# Reading an antibody interface, one mutation at a time

The starting design is an antibody Fv whose heavy chain (HC) and light chain (LC) sit against a largely helical patch of a DUF3253 domain-containing protein from Gammaproteobacteria.

Target: MMHLCESIEHTLLRLLAARAGDASICPSEVARTLDGDSETWRGLMPSIRIVAARLAQSEVIEVTQRGHAVDIAQAHGPVRLKRGKGFDEAYAEGLAVIAGR

Starting design: VH: QVQLQESGPGLVKPSETLSLTCSVSGASIIGYALIWIRQPAGKGLEWIGRFLDPDKTDYNPSLRSRVTMSVDTSKNQFSLKLTSVTAADTAVYYCARAGLSLISSSLDFYWGQGTLVTVSS VL: DIQMTQSPATLSASVGDRVSITCRASQSINKYLAWYQQKPGKAPKLLIYKASNLQSGVPSRFSGSGSGSEFTLTISSLQPDDFAIYYCQQTYGSSSTFGQGTKVEIK

Folding the sequences together gives this model.
């Protein structure tokens, strides 16, 4: 659903923004943040991968595996999400549109 | 569908604390900017504050000494406290949730319907 | 604080008219300006963000322009649904401010 994908996007971006610039997160961290104590957080993983793929296409994030950039659609096994080269500008722009930087 | 609803006492005595809660249904507040705005009767809009996370929250400078926002993610709610109220604080109070989607290039922005708070003895 | 001044305070117009509302900032705010429409008893509705971006679901007769310190909301052909109060809001500073509003009413 559109609202789920937007919630995933904003949570993913906030988690990265709260970390050091070179840090990474795993997709399950996004899921657990949204779904809390529920064991249903694993059900969010396909939607998180879709959102991550879209953000990676725009270079806002980078998807890595074993320290190397990968296409999440082609990757097998665990991946990490980190800030892409467009992250700082895109995130700052989003904040300024809402109310202040 | 996303809905925001303000709740709290409609009447507050001078010098006491105004407390409001915004309950959000249909979508999560996690990762969004959370906003309070108010409007005195027949007057314009006044921005109160915006919560992004505990380390990035900003308030209207004219209200900063009296205002606190808080968030309860387990209840999908956020709250406003305004201390030492006077008649000048009588207004309709609105909550809002905002986020710019980089994927859809659209602004996700929803307001509550507003709640009147009257400050009177 | 960044002060936002709208003009005119009241605008009388007929259906079909092209109308414009101006908003001036006390300092440069780049493009970080939003426009809202408000009808009596209702919450404001976002029309335009970042000076010229039309919000989803807003009719194309609404448009925004400007940058720096002077901004304009234009309604190309006024409709009966457009009689309302309009507010600008700067979103550049760490705290946001609104203009005082412009009432668009039937001539």
């Amino acid at each position: 659903m559109m609202h789920l994908c937007e919630s995933i996007e904003h949570t993913l971006l906030r988690l990265l923004a709260a970390r050091a610039g070179d840090a990474s997160i795993c997709p399950s961290e996004v899921a657990r943040t949204l779904d809390g104590d529920s064991e249903t957080w694993r059900g969010l993983m396909p939607s998180i991968r879709i959102v991550a793929a879209r953000l990676a296409q725009s270079e806002v994030i980078e998807v890595t595996q074993r320290g190397h950039a990968v296409d999440i659609a082609q990757a097998h096994g665990p991946v990490r999400l980190k800030r892409g080269k467009g992250f700082d500008e895109a995130y700052a722009e989003g904040l300024a549109v809402i109310a202040g930087r | 569908q996303v809905q925001l609803q303000e709740s709290g006492p409609g009447l507050v005595k001078p010098s006491e604390t105004l407390s409001l809660t915004c309950s959000v249904s249909g979508a999560s507040i996690i990762g969004y900017a959370l906003i309070w705005i108010r409007q005195p009767a027949g007057k314009g809009l006044e921005w109160i504050g915006r919560f992004l996370d505990p380390d990035k929250t900003d308030y209207n400078p004219s209200l900063r000494s009296r205002v606190t926002m808080s968030v309860d993610t387990s209840k999908n709610q956020f709250s406003l406290k305004l201390t030492s109220v006077t008649a000048a604080d009588t207004a309709v109070y609105y909550c809002a949730r905002a986020g710019l989607s980089l994927i859809s290039s659209s602004l996700d922005f929803y307001w509550g319907q507003g709640t009147l708070v009257t400050v009177s003895s | 604080d960044i002060q936002m001044t709208q003009s005119p305070a009241t605008l009388s117009a007929s259906v079909g008219d092209r109308v414009s509302i101006t908003c001036r900032a006390s300092q440069s705010i780049n493009k970080y300006l939003a426009w809202y429409q408000q009808k009596p008893g209702k919450a404001p509705k976002l029309l335009i963000y970042k000076a010229s971006n039309l919000q989803s679901g807003v009719p194309s007769r609404f448009s925004g322009s400007g940058s720096g310190s002077e901004f304009t909301l234009t309604i190309s052909s006024l409709q009966p649904d457009d009689f309302a109060i309009y507010y600008c809001q700067q979103t550049y500073g760490s705290s946001s401010t609104f203009g005082q509003g412009t009432k668009v009413e039937i001539k």

Binder residues carry HC or LC and are numbered sequentially along each chain, not by an antibody scheme. Unprefixed residues belong to the target.

CDR-H1 lies along the target's N-terminal helix, near S7 and H10. CDR-H3 reaches from E9 across L13, L55 and V60 to the C-terminal helix, while the light chain meets the stretch from E93 to R101.

All structures and effects here come from computation, not from experiment. Each trial is compared with the baseline, the best design up to that point.

## 1. HC S28→T

Predicted binding under HC S28→T is preserved. Serine and threonine both only graze S7 and L34, so the extra methyl group seems to have little to work with. The baseline stays.

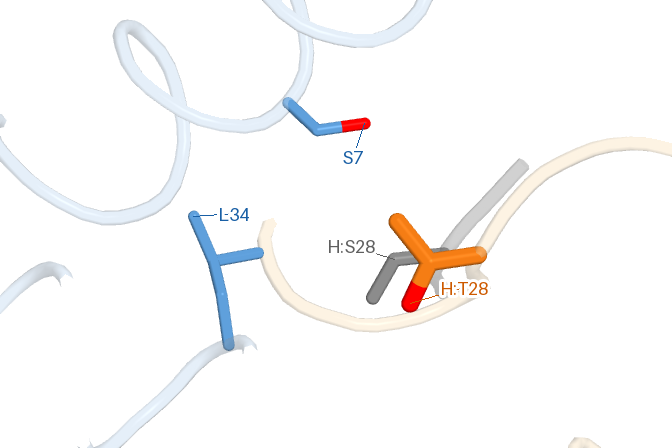
HC S28→T beside target S7 and L34, with the old side chain gray, the new one orange and target residues blue. The close-ups each come from a single predicted structure, whose polar contacts are dashed; the text counts only contacts that most of the models share.

## 2. HC Y32→K

According to the prediction, the HC Y32→K variant binds far worse than the baseline. The CDR-H1 tyrosine rests against S7 and H10 and hydrogen-bonds to the S7 backbone, whereas lysine merely brushes H10. A flexible, charged chain is probably a poor substitute for a broad ring against this helix. The mutation is dropped.

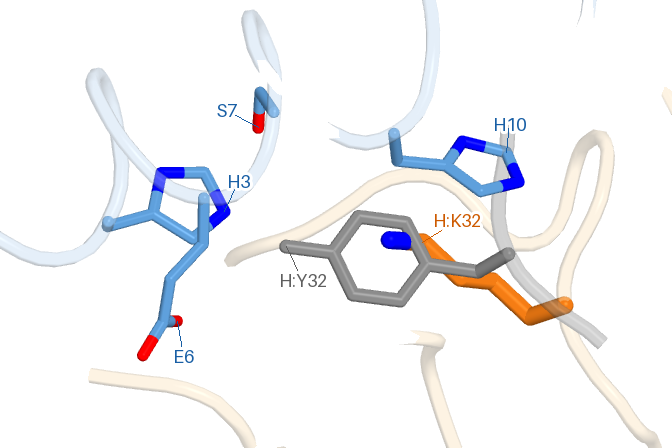
HC Y32→K with target H3, E6, S7 and H10.

## 3. HC L102→I

With HC L102→I, the modelled interaction is essentially undisturbed. Isoleucine loses leucine's contact with L13 but keeps V60, A90 and the backbone hydrogen bond to E9. This hydrophobic patch apparently tolerates a change in branching. The baseline keeps leucine.

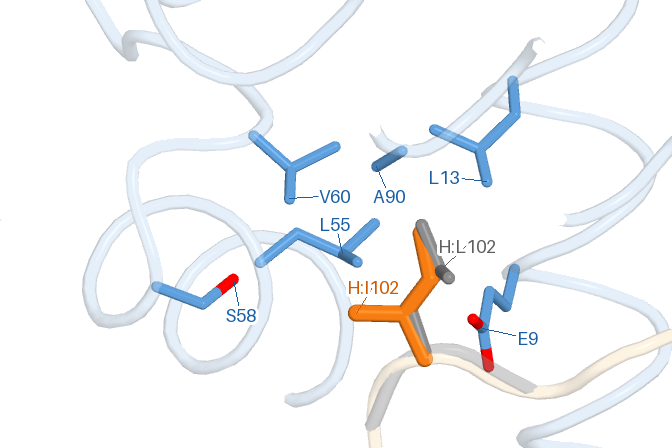
HC L102→I among target E9, L13, L55, S58, V60 and A90.

## 4. HC I35→L + LC Y32→A

Predicted binding under HC I35→L + LC Y32→A is impaired. HC 35 just trades a faint touch on I98 for one on A99. In CDR-L1, alanine gives up the tyrosine's hydrogen bond to E93 and its packing against E93 and A96. That looks the likelier cause, though neither mutation is tested alone. Both are dropped.

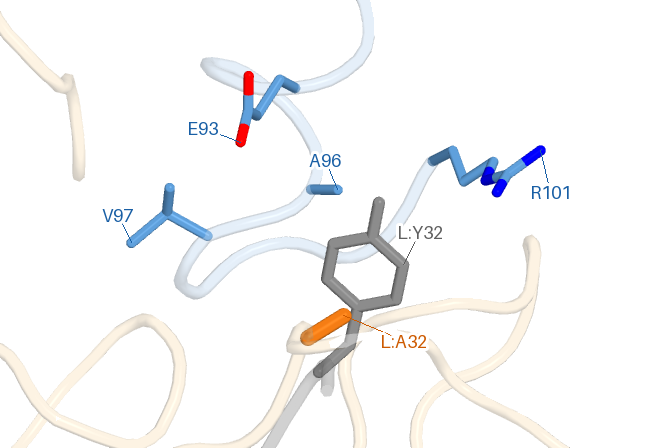
LC Y32→A facing target E93, A96, V97 and R101.

## 5. HC S105→R + HC D108→R

The HC S105→R + HC D108→R variant is predicted to bind better than the baseline. In CDR-H3, HC D108 holds a negative charge close to the equally negative E6. Arginine instead lies against E6 and forms a salt bridge with it. Relieving that repulsion plausibly helps, but the credit cannot be separated from HC 105, even though that position makes no lasting target contact before or after. Both mutations enter the baseline.

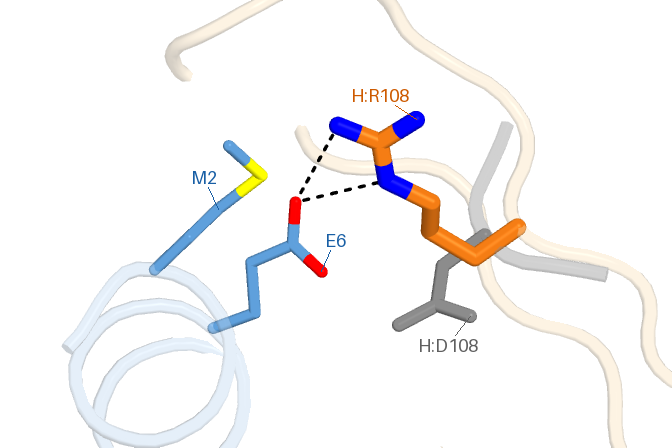
HC D108→R near target M2 and E6.

## 6. HC D53→I

HC D53→I severely undermines the computed interaction. Both side chains lie against R14 from CDR-H2, but only aspartate offers a negative charge to complement it. Contacts also shift farther away: HC I30 leaves T11 and T33 for L34, and HC V2 leaves H3. Either change could contribute. Aspartate stays.

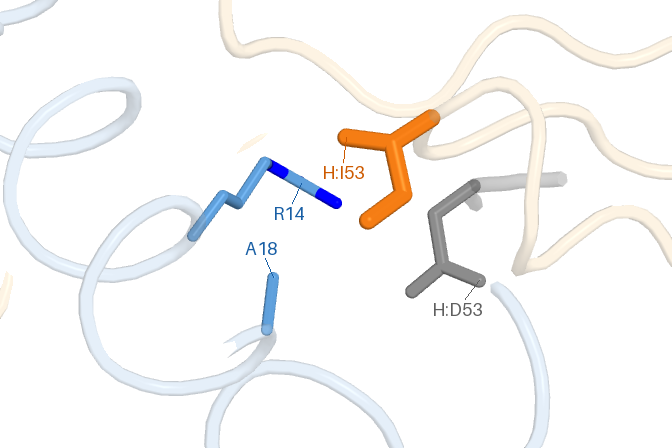
HC D53→I beside target R14 and A18.

## 7. HC L107→K + LC T91→I

Predicted binding under HC L107→K + LC T91→I is greatly impaired. In the baseline, HC L107 touches V97, while LC T91 in CDR-L3 meets I98 and hydrogen-bonds to the backbone of A96, V97 and G100. The variant cannot be placed reliably, so its contacts are unknown. Putting a charge beside V97 or removing the threonine hydroxyl might each be costly. Neither mutation is kept.

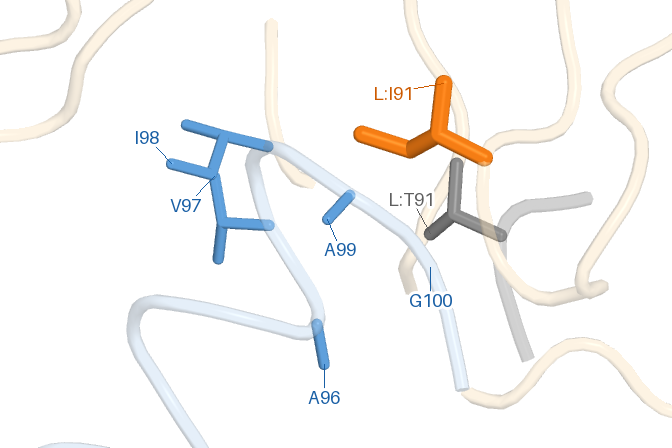
LC T91→I with target A96, V97, I98, A99 and G100.

## 8. HC R108→Y

According to the prediction, the HC R108→Y variant binds better than the baseline. Tyrosine gives up the salt bridge but still lies against E6, and it adds a hydrogen bond to E9. Meanwhile, HC R97 forms its own salt bridge with E6, and HC Y32 hydrogen-bonds to the same glutamate.

HC 108 therefore need not be positive. A neutral ring seems to suit the spot while its neighbors look after E6. HC Y108 joins the baseline.

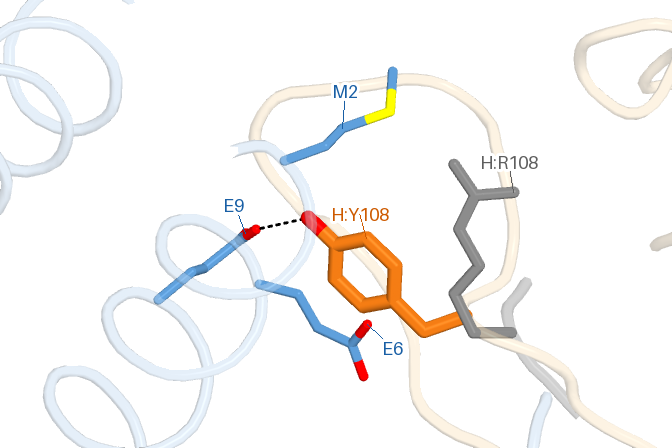
HC R108→Y with target M2, E6 and E9.

## 9. HC A33→E

Due to HC A33→E, the modelled interaction is badly undermined. This CDR-H1 position touches I98 with either residue, so lost contacts do not explain the drop. Pressing a larger, charged group against a hydrophobic side chain probably costs both room and hydration. Alanine stays.

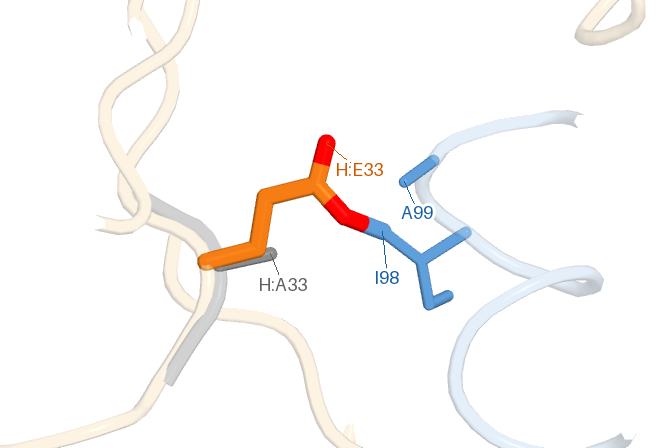
HC A33→E beside target I98 and A99.

## 10. HC Y32→E

Predicted binding under HC Y32→E is sharply impaired. The tyrosine now hydrogen-bonds to E6 and leans on H10, but glutamate only skims E6, S7 and H10. The hydrogen bonds from HC I103 and HC Y108 to E9 disappear too. With both charges faring poorly here, losing the ring is the likely common cause, perhaps compounded this time by repulsion from E6. The baseline is unchanged.

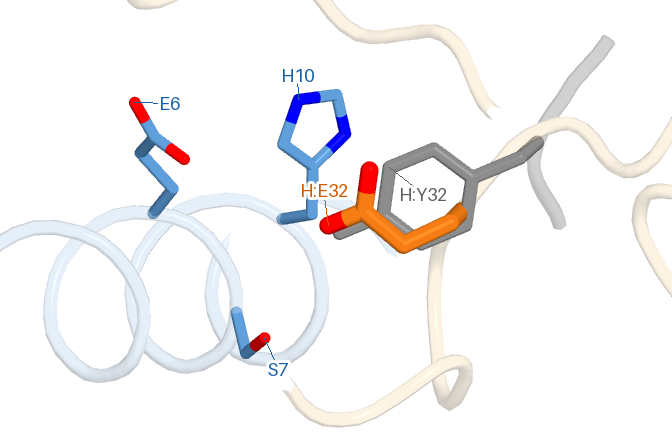
HC Y32→E against target E6, S7 and H10.

## 11. HC G31→F + LC Y32→E

The HC G31→F + LC Y32→E variant is predicted to bind far worse than the baseline. Phenylalanine reaches R14, which the CDR-H1 glycine hardly touches. The LC glutamate, however, abandons the tyrosine's contacts with E93, A96, V97 and R101, and may be repelled by E93. Replacing a flexible glycine could also strain its loop, so the blame remains unassigned. Both are dropped.

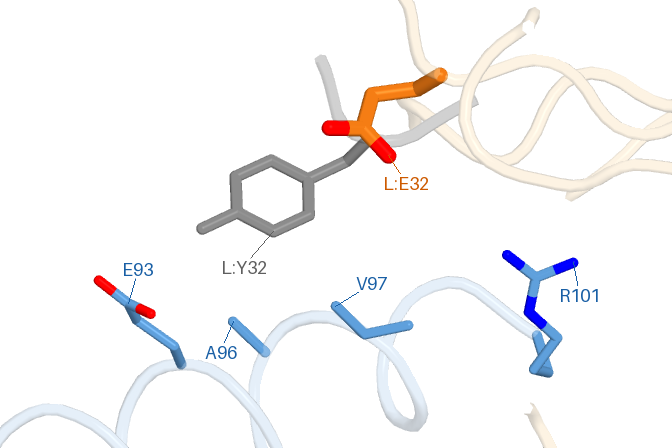
LC Y32→E with target E93, A96, V97 and R101.

## 12. HC Y32→N

HC Y32→N undermines the computed interaction. Asparagine makes a hydrogen bond to H10 but loses the one to E6 and the ring's packing, and HC I103 and HC Y108 again let go of their bonds to E9. Even a neutral polar residue seems unable to replace the aromatic surface. Tyrosine stays.

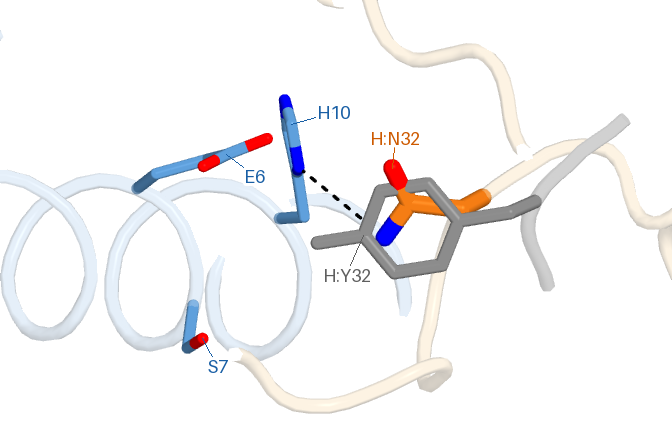
HC Y32→N near target E6, S7 and H10.

## 13. HC L102→R

Predicted binding under HC L102→R is greatly impaired. Arginine keeps the backbone bond to E9, stays against A90 and even hydrogen-bonds to the A90 backbone, but it loses L13 and V60. Since isoleucine is tolerated, the site appears to want a hydrophobic side chain, and a new hydrogen bond does not make up for it. Leucine stays.

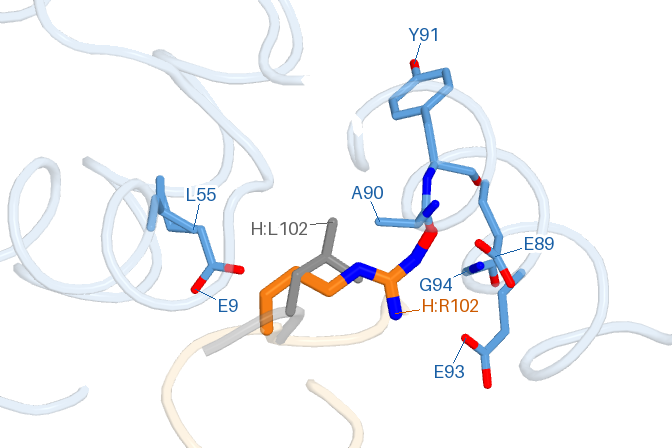
HC L102→R among target E9, L55, E89, A90, Y91, E93 and G94.

## 14. HC L100→F

According to the prediction, the HC L100→F variant binds better than the baseline. This CDR-H3 leucine rests only on G94, whereas phenylalanine spreads across Y91, G94, L95 and I98. Glycine has no side chain, so it likely leaves a hollow on the helix that a flat ring can fill. HC F100 is carried forward.

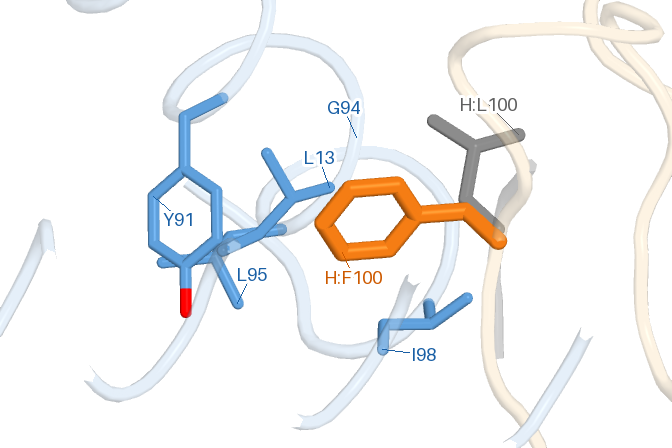
HC L100→F with target L13, Y91, G94, L95 and I98.

## 15. HC L52→I + HC L107→A

Due to HC L52→I + HC L107→A, the modelled interaction is severely undermined. In CDR-H2, HC 52 swaps light touches on L95 and A99 for contact with R14. In CDR-H3, alanine falls short of V97, which leucine reaches. HC A33 also loses I98. Thinner hydrophobic cover on the C-terminal helix may be responsible, but the two mutations cannot be told apart. Both are dropped.

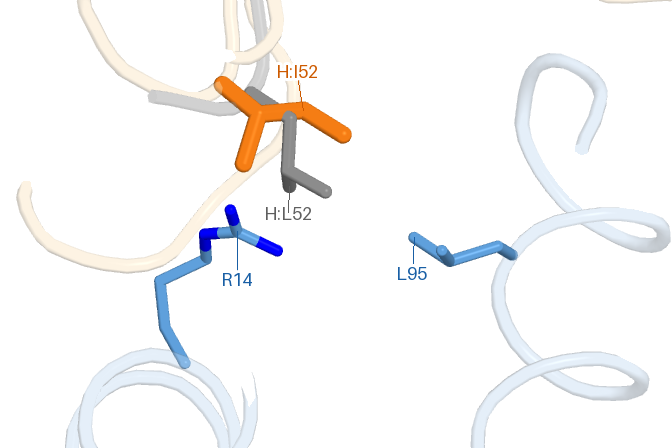
HC L52→I near target R14 and L95, with the old binder laid onto the new pose.

## 16. HC I30→T

Predicted binding under HC I30→T is preserved. By now this CDR-H1 residue holds H10 through a backbone hydrogen bond, which threonine makes equally well. That probably explains why the side chain swap matters so little. The baseline keeps isoleucine.

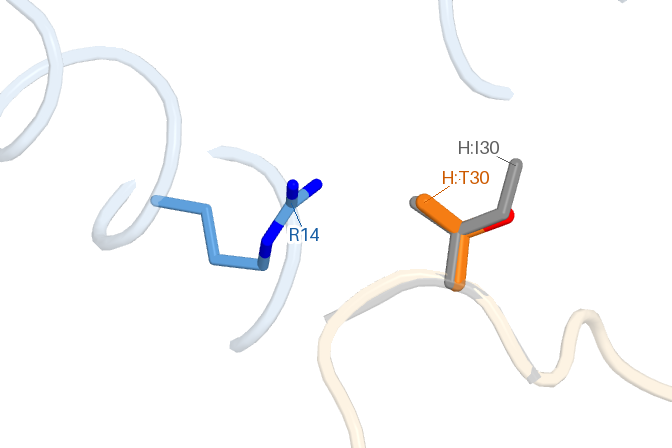
HC I30→T near target R14.

## 17. HC S101→A + LC Y32→K

The HC S101→A + LC Y32→K variant is predicted to bind far worse than the baseline. In CDR-H3, alanine lacks the hydroxyl that bonds to E9. The LC lysine makes only a hydrogen bond to the R101 backbone, where tyrosine bonds to E93 and R101 and also covers A96 and V97. HC F100 slips off Y91 and L95 as well. Either mutation could be at fault, and neither is kept.

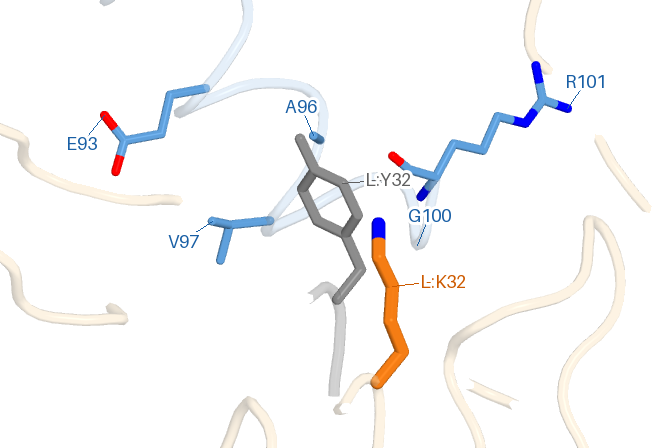
LC Y32→K with target E93, A96, V97, G100 and R101.

## What this target wants

The best design carries HC L100→F + HC S105→R + HC D108→Y. It has a confidently modelled interface and is predicted to bind far better than the start.

Final design: VH: QVQLQESGPGLVKPSETLSLTCSVSGASIIGYALIWIRQPAGKGLEWIGRFLDPDKTDYNPSLRSRVTMSVDTSKNQFSLKLTSVTAADTAVYYCARAGFSLISRSLYFYWGQGTLVTVSS VL: DIQMTQSPATLSASVGDRVSITCRASQSINKYLAWYQQKPGKAPKLLIYKASNLQSGVPSRFSGSGSGSEFTLTISSLQPDDFAIYYCQQTYGSSSTFGQGTKVEIK

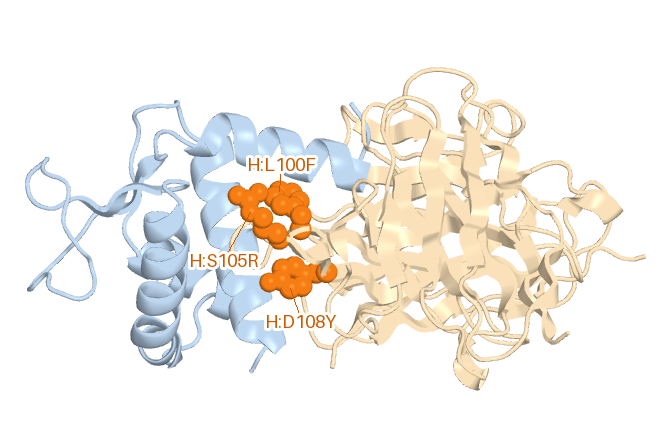
The whole final complex, with the target pale blue, the binder pale orange and side chains that differ from the start as orange spheres.

At the N-terminal helix, the predictions favor partners for the acidic E6 and E9: tyrosines at HC 32 and HC 108, supported in the model by HC R97 and HC S101. Nearby, R14 is better served by aspartate than by isoleucine at HC 53.

On the hydrophobic surface, they favor an aromatic ring at HC 100 over G94, leucine or isoleucine at HC 102 against V60 and A90, and a small alanine at HC 33 beside I98. HC L107, LC Y32 and LC T91 also look worth keeping for their hold on the C-terminal stretch, though each is changed only alongside another mutation. HC 28 and HC 30 accept threonine, and the contribution of HC R105 is unresolved.

The predictions argue against acidic side chains near E6, charges pushed into the hydrophobic patches, and trading a well-seated tyrosine for a smaller or more flexible residue.